# Mutating a nanobody against a bacterial MOSC domain-containing protein

The starting design is a 117-residue nanobody modelled against a bacterial MOSC domain-containing protein.

Target sequence: MAKMAFNMVFTKHPNGTYEPSRKVKLGKELSGPGKYFSHSNYFGPINIADLSGCEIEAVEEGDTLVIKEFS

Starting nanobody: QVQLQESGGGLVQAGGSLRLSCAASGSSVDLYFMGWYRQAPGKQRELVAVILDDLKLYADSVKGRFTISRDNAKNTVYLQMDSLRPEDTAVYYCNAMSIENPDDNYWGQGTQVTVSS

The two are predicted to dock like this:
């Protein structure tokens, strides 16, 4: 389990959207580069862009960062 | 299709602890974003915590004090509330939001938590 800054995993773009810098897993959902999260995008009750001030707890599984918590 | 029943609310002094339970029936909790919300009088309902598989998210106001967890064998989600403050006084609601269809959401009836100073 590793703890890291949000911006080590998600890159902020000039239009205010966030893109994973690598393959990530959120619950059962796979995501990665080429996917964009705005403040209008929801994953269930979660808005990833709204979490930009958080830290991320995650585990490496192969080439994928499995996100366990936003804190 | 999913019925949710909260329990564990009550009156507690500031600095105290409570554990809320949300027992689900009709479907498995692992098919849903399971969450706790709260509503104080005159305020909008707000997200407190959500769990999906091992993924957890907490509101800033409760980080480090509250812990969400799940017991799939009991089909039950918990909210452990430590270091309680008067500002945590609210009705607490359990929610299940379908992973596959977010418009499918289910709410419990709520359990009152009152924190006295």
């Amino acid at each position: 389990m590793a703890k890291m800054a949000f911006n080590m995993v998600f890159t902020k773009h000039p239009n205010g959207t966030y893109e994973p810098s690598r393959k990530v897993k959120l619950g059962k959902e796979l995501s990665g580069p080429g996917k964009y999260f705005s403040h209008s995008n929801y994953f269930g009750p979660i808005n990833i862009a709204d979490l930009s001030g958080c830290e991320i707890e995650a585990v490496e599984e192969g080439d994928t960062l499995v996100i366990k918590e936003f804190s | 299709q999913v019925q949710l029943q909260e329990s564990g609310g009550g009156l507690v002094q500031a600095g105290g602890s409570l554990r809320l339970s949300c027992a689900a029936s009709g479907s498995s909790v692992d098919l849903y974003f399971m969450g706790w919300y709260r509503q104080a009088p005159g305020k909008q309902r707000e997200l407190v915590a959500v769990i999906l598989d091992d993924l957890k998210l907490y509101a800033d106001s409760v980080k480090g004090r509250f812990t969400i967890s799940r017991d799939n064998a009991k089909n039950t989600v918990y909210l452990q509330m430590d270091s309680l403050r008067p500002e945590d006084t609210a009705v607490y609601y359990c929610n299940a939001m379908s992973i596959e269809n977010p418009d499918d959401n289910y709410w419990g009836q709520g359990t009152q938590v009152t924190v006295s100073s």

Every structure and binding outcome here is a prediction, with no experiment behind it. Residues are numbered sequentially along each chain, not by an antibody scheme.

The nanobody sits mainly on CDR2. Its L55 rests against target L26, I67, K68 and F70, while its D54 and K56 hold target K68 by a salt bridge and a backbone hydrogen bond. Binder L52 and D53 lie beside target G27, and binder F33, V50, L57 and M97 cover the target loop from F43 to I46.

## Design 1: V50->A

V50->A is flagged for a large drop in predicted affinity relative to the starting design. Binder V50 fits against target P45 and I46, and with alanine no reliable complex emerges. Losing two methyl groups probably leaves this hydrophobic patch underfilled.

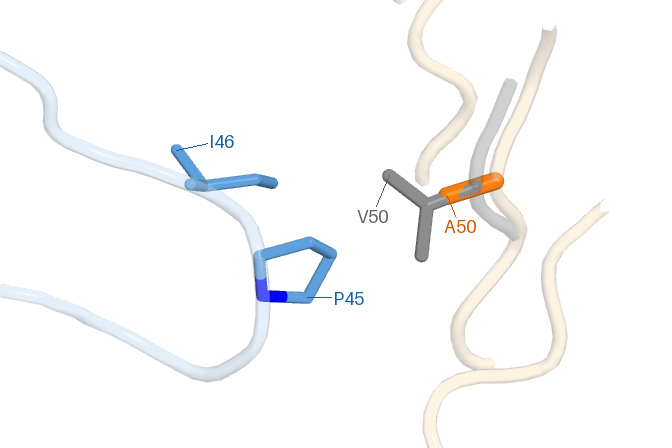
V50->A beside target P45 and I46, with the old side chain gray, the new one orange and target residues blue. Dashes in these pictures mark polar contacts in a single prediction; the text counts only contacts that most of the models share.

## Design 2: F33->Y and K56->R

With F33->Y and K56->R, predicted engagement with the target fades sharply. In CDR1, F33 covers target F43, G44 and P45, while binder K56 pairs its backbone with target K68. The variant has no dependable placement. Burying a new hydroxyl could be costly, but the two mutations cannot be judged separately.

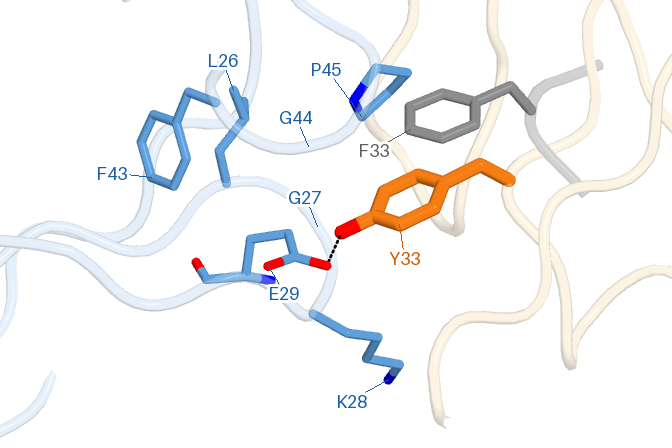
F33->Y with target L26 to E29 and F43 to P45.

## Design 3: D30->E

D30->E is predicted to be roughly affinity-neutral. This CDR1 residue only grazes target K28, and the longer glutamate does the same with the same charge. The starting design remains the current lead.

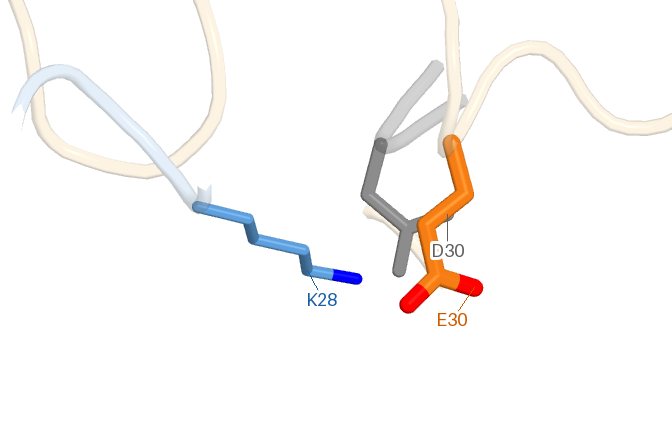
D30->E beside target K28.

## Design 4: L52->V

Versus the current lead, L52->V is predicted to bind better. Leucine at this CDR2 position presses on target G27 and F43, whereas the shorter valine merely brushes them. Lighter contact does not itself explain the gain. This design becomes the current lead.

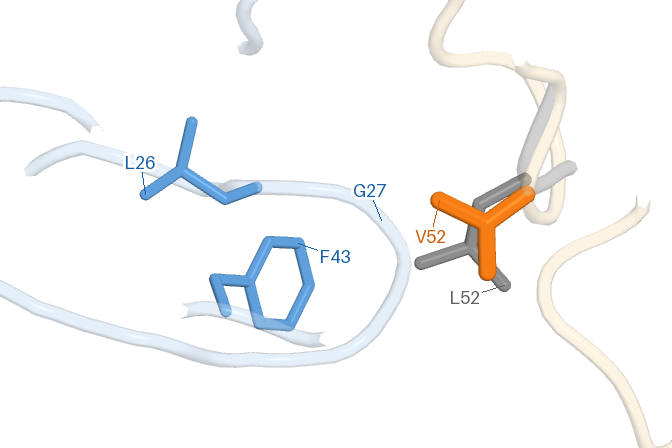
L52->V with target L26, G27 and F43.

## Design 5: D53->R

D53->R in CDR2 strongly disfavors modelled binding. In the current lead, D53 touches target G27 and K28, forming a salt bridge with K28 and a hydrogen bond to its backbone. Arginine yields no credible pose, plausibly because it brings a bulky positive group toward that lysine.

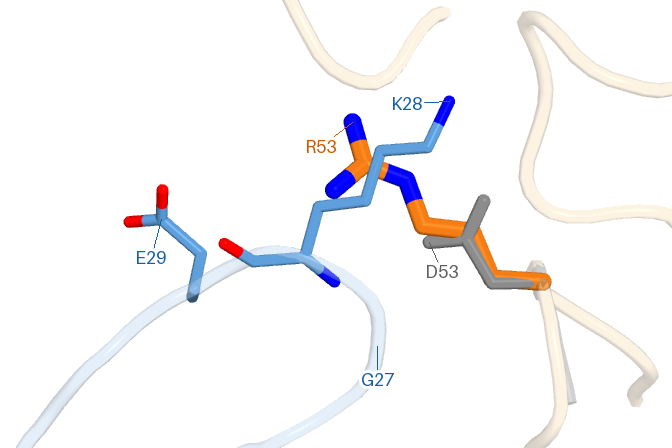
D53->R laid onto the earlier design's pose, with target G27, K28 and E29.

## Design 6: K56->Y

The predicted affinity of the K56->Y variant comes out far behind the current lead. Binder K56 makes backbone hydrogen bonds with target K68 and F70, and with tyrosine the binding mode becomes uncertain. Tyrosine has the same backbone groups, so those bonds alone do not explain the loss.

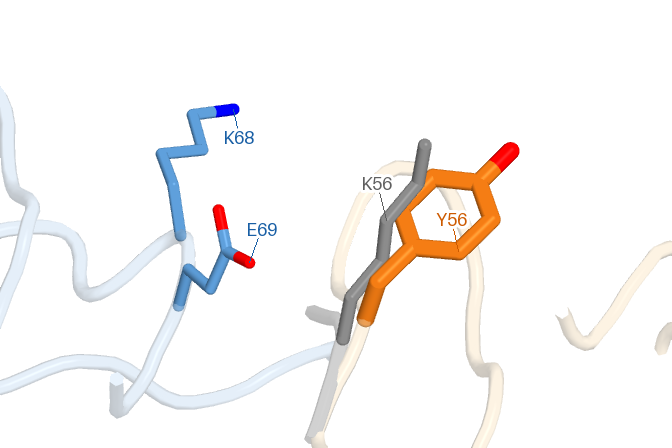
K56->Y near target K68 and E69.

## Design 7: F33->R and D54->S

The pair F33->R and D54->S registers a steep fall in computed affinity. It removes both the ring lying over target F43, G44 and P45 and the acid paired with target K68. No trustworthy complex results, and either loss could be responsible.

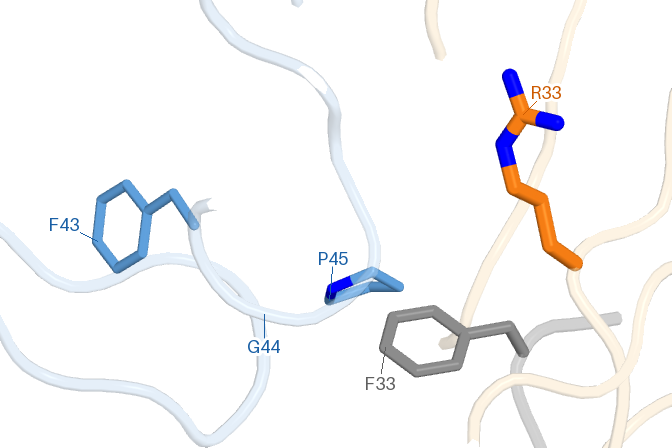
F33->R with target F43, G44 and P45.

## Design 8: L55->F

The L55->F variant's engagement with the target is expected to intensify. Phenylalanine keeps leucine's contacts with target L26, I67, K68 and F70 and also reaches I46, suggesting that it fills this largely hydrophobic pocket better.

Elsewhere, binder I99 gains contact with target E29, while binder D53 loses its salt bridge and K56 both backbone bonds. F55 joins V52 in the current lead.

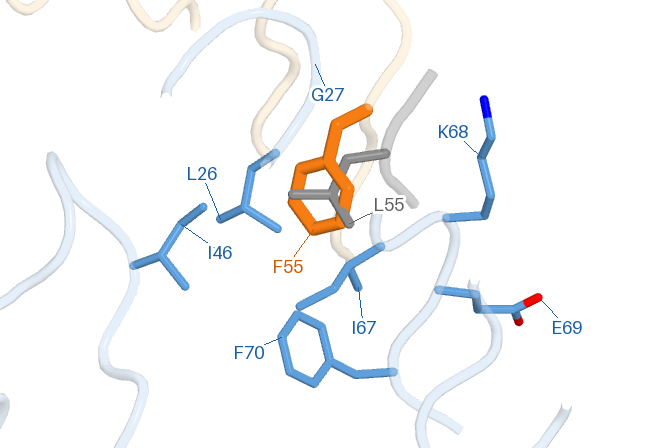
L55->F among target L26, G27, I46 and I67 to F70.

## Design 9: D30->E alongside V52 and F55

In this background, D30->E is predicted to enhance affinity. Neither aspartate nor glutamate holds a steady contact with the target, so the contacts offer no explanation. A mutation that is neutral in one design can evidently matter in another, and E30 is carried forward.

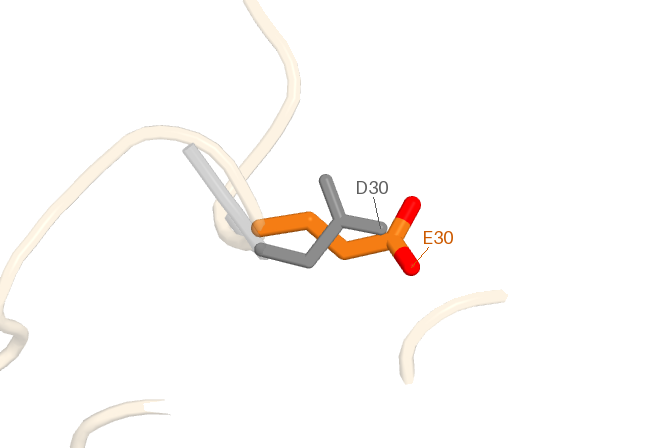
D30->E, with no target residue close enough to be drawn.

## Design 10: V52->L and K56->R

Together, V52->L and K56->R give better predicted binding than the current lead. Binder V52 touches target E29, and the restored leucine adds G27. Binder R56 regains the backbone bond to target K68 that K56 has lost.

The surroundings shift too. Binder L31 meets target K28 as binder D53 stops packing against it, binder D54 leans on target K68, and binder F33 trades target F43 and G44 for E29. Neither mutation can take sole credit, and both enter the current lead.

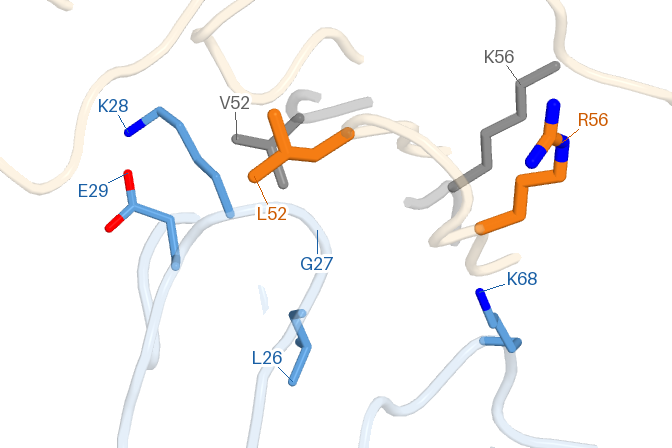
V52->L and K56->R with target L26 to E29 and K68.

## Design 11: F33->M

F33->M in CDR1 heavily disfavors predicted binding. The ring now rests on target E29 and P45, and with methionine the nanobody cannot be placed reliably. A flexible chain, although hydrophobic, may be a poor substitute for a flat ring against proline.

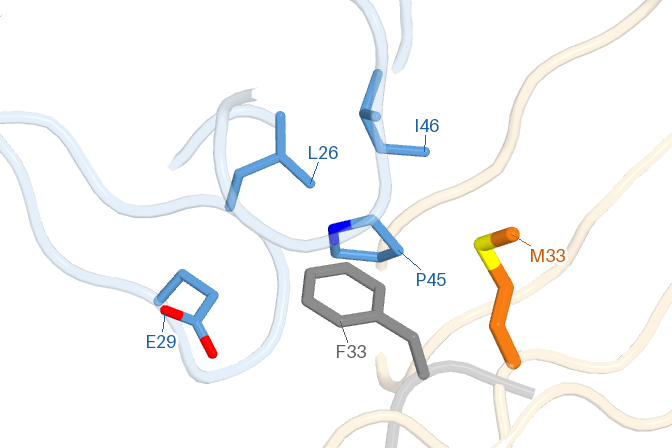
F33->M with target L26, E29, P45 and I46.

## Design 12: F55->L

Set against the current lead, F55->L comes out far behind in computed affinity. Leucine retains target L26, I67, K68 and F70 but no longer reaches I46. Binder F33 and L52 shift from target E29 back toward F43, and binder L31 loses target K28. The reversal supports the idea that this pocket suits the larger ring.

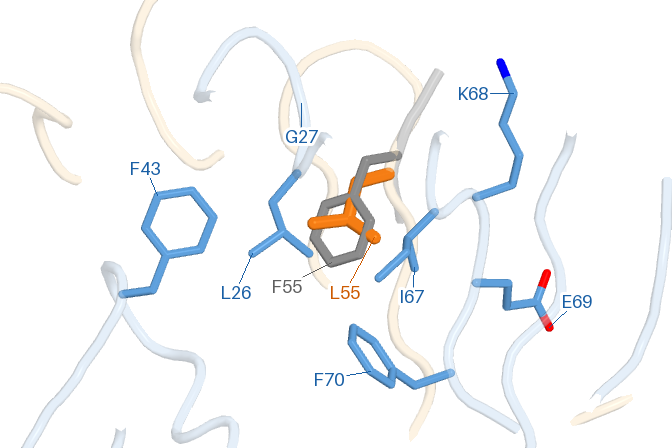
F55->L among target L26, G27, F43 and I67 to F70.

## Design 13: R56->D

R56->D is marked by a large decline in predicted affinity. Binder R56 bonds to target K68 through its backbone, and the aspartate variant finds no convincing pose. Since tyrosine also fares badly here, a long, positive side chain may matter, although the contacts do not show why.

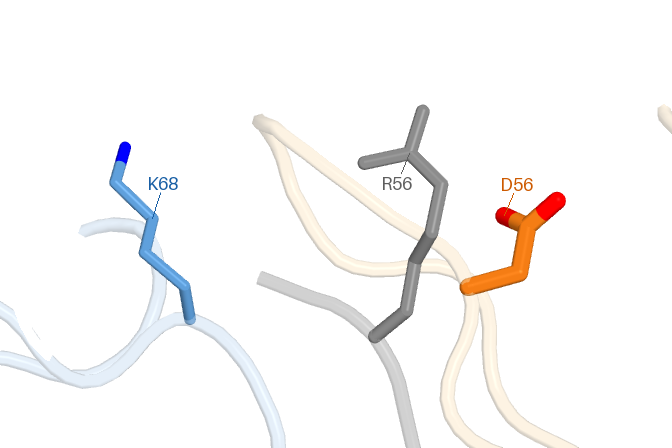
R56->D beside target K68.

## Design 14: L52->P and D53->Y

With L52->P and D53->Y, modelled engagement weakens greatly. Binder L52 lies against target G27 and E29, and binder D53 touches G27 and bonds to the backbone of target K28. The variant's placement is unresolved. Proline may distort CDR2, or tyrosine may disrupt that bond, but the effects are not separated.

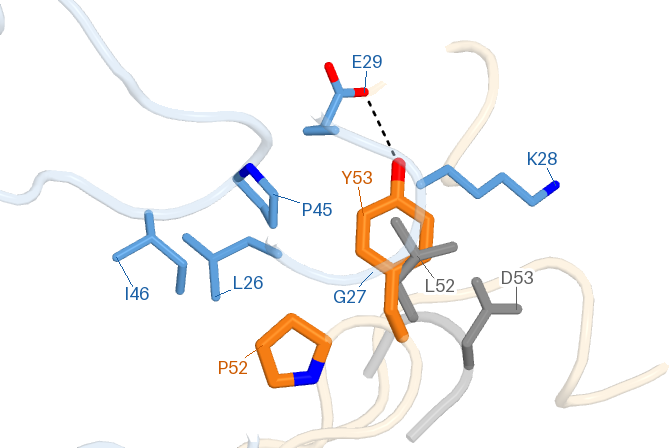
L52->P and D53->Y with target L26 to E29, P45 and I46.

## Design 15: L52->W

L52->W is predicted to be a strongly affinity-reducing mutation. Leucine fits against target G27 and E29, while tryptophan gives no well-defined complex. With both leucine and valine accommodated here, the large indole probably exceeds the available room.

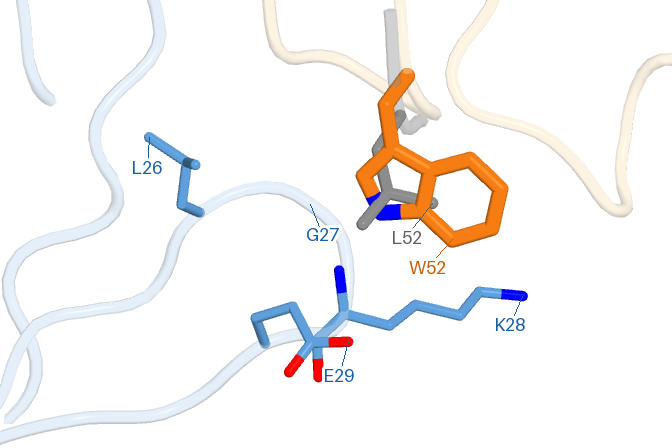
L52->W with target L26, G27, K28 and E29.

## Design 16: V50->M

V50->M is expected to bind far worse than the current lead. Valine touches target P45, and methionine also reaches I46. Binder E30 gains a backbone hydrogen bond with target K28, and binder Y58 meets target E69.

However, binder L31, L57 and M97 lose their respective contacts with target K28, I46 and G44. The longer side chain may displace its neighbors, so added contacts need not mean a better fit.

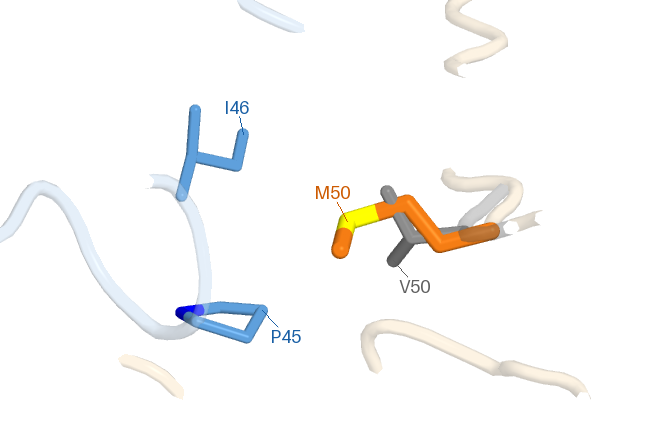
V50->M beside target P45 and I46.

## The resulting nanobody and what the target wants

The best design overall is design 10, which differs from the start by D30->E, L55->F and K56->R. It is predicted to bind far better than the starting nanobody, and its interface is modelled with confidence.

Final sequence: QVQLQESGGGLVQAGGSLRLSCAASGSSVELYFMGWYRQAPGKQRELVAVILDDFRLYADSVKGRFTISRDNAKNTVYLQMDSLRPEDTAVYYCNAMSIENPDDNYWGQGTQVTVSS

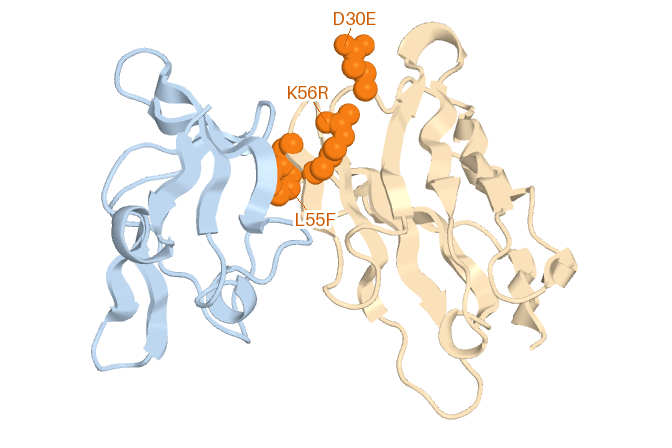
The whole final complex, with the target pale blue, the binder pale orange and side chains that differ from the start as orange spheres.

The predictions favor an interface centered on CDR2, with binder F55 filling the pocket of target L26, I46, I67, K68 and F70. Around it, they favor closely sized hydrophobic residues on the binder: phenylalanine at 33, valine at 50, and leucine or valine at 52, depending on the background. Binder L57, M97 and I99 complete the cover of the target's F43 to I46 loop, though no design varies them.

Among polar binder residues, the favored arrangement has D53 bonding to the backbone of target K28, D54 and E100 forming salt bridges with target K68 and K28 respectively, and arginine or lysine at 56 beside the target's K68 strand. Glutamate at binder position 30 helps in one background, without a steady contact.

The predictions argue against shrinking or lengthening binder V50, replacing F33, returning to leucine at 55, or placing tryptophan at 52, arginine at 53, or tyrosine or aspartate at 56.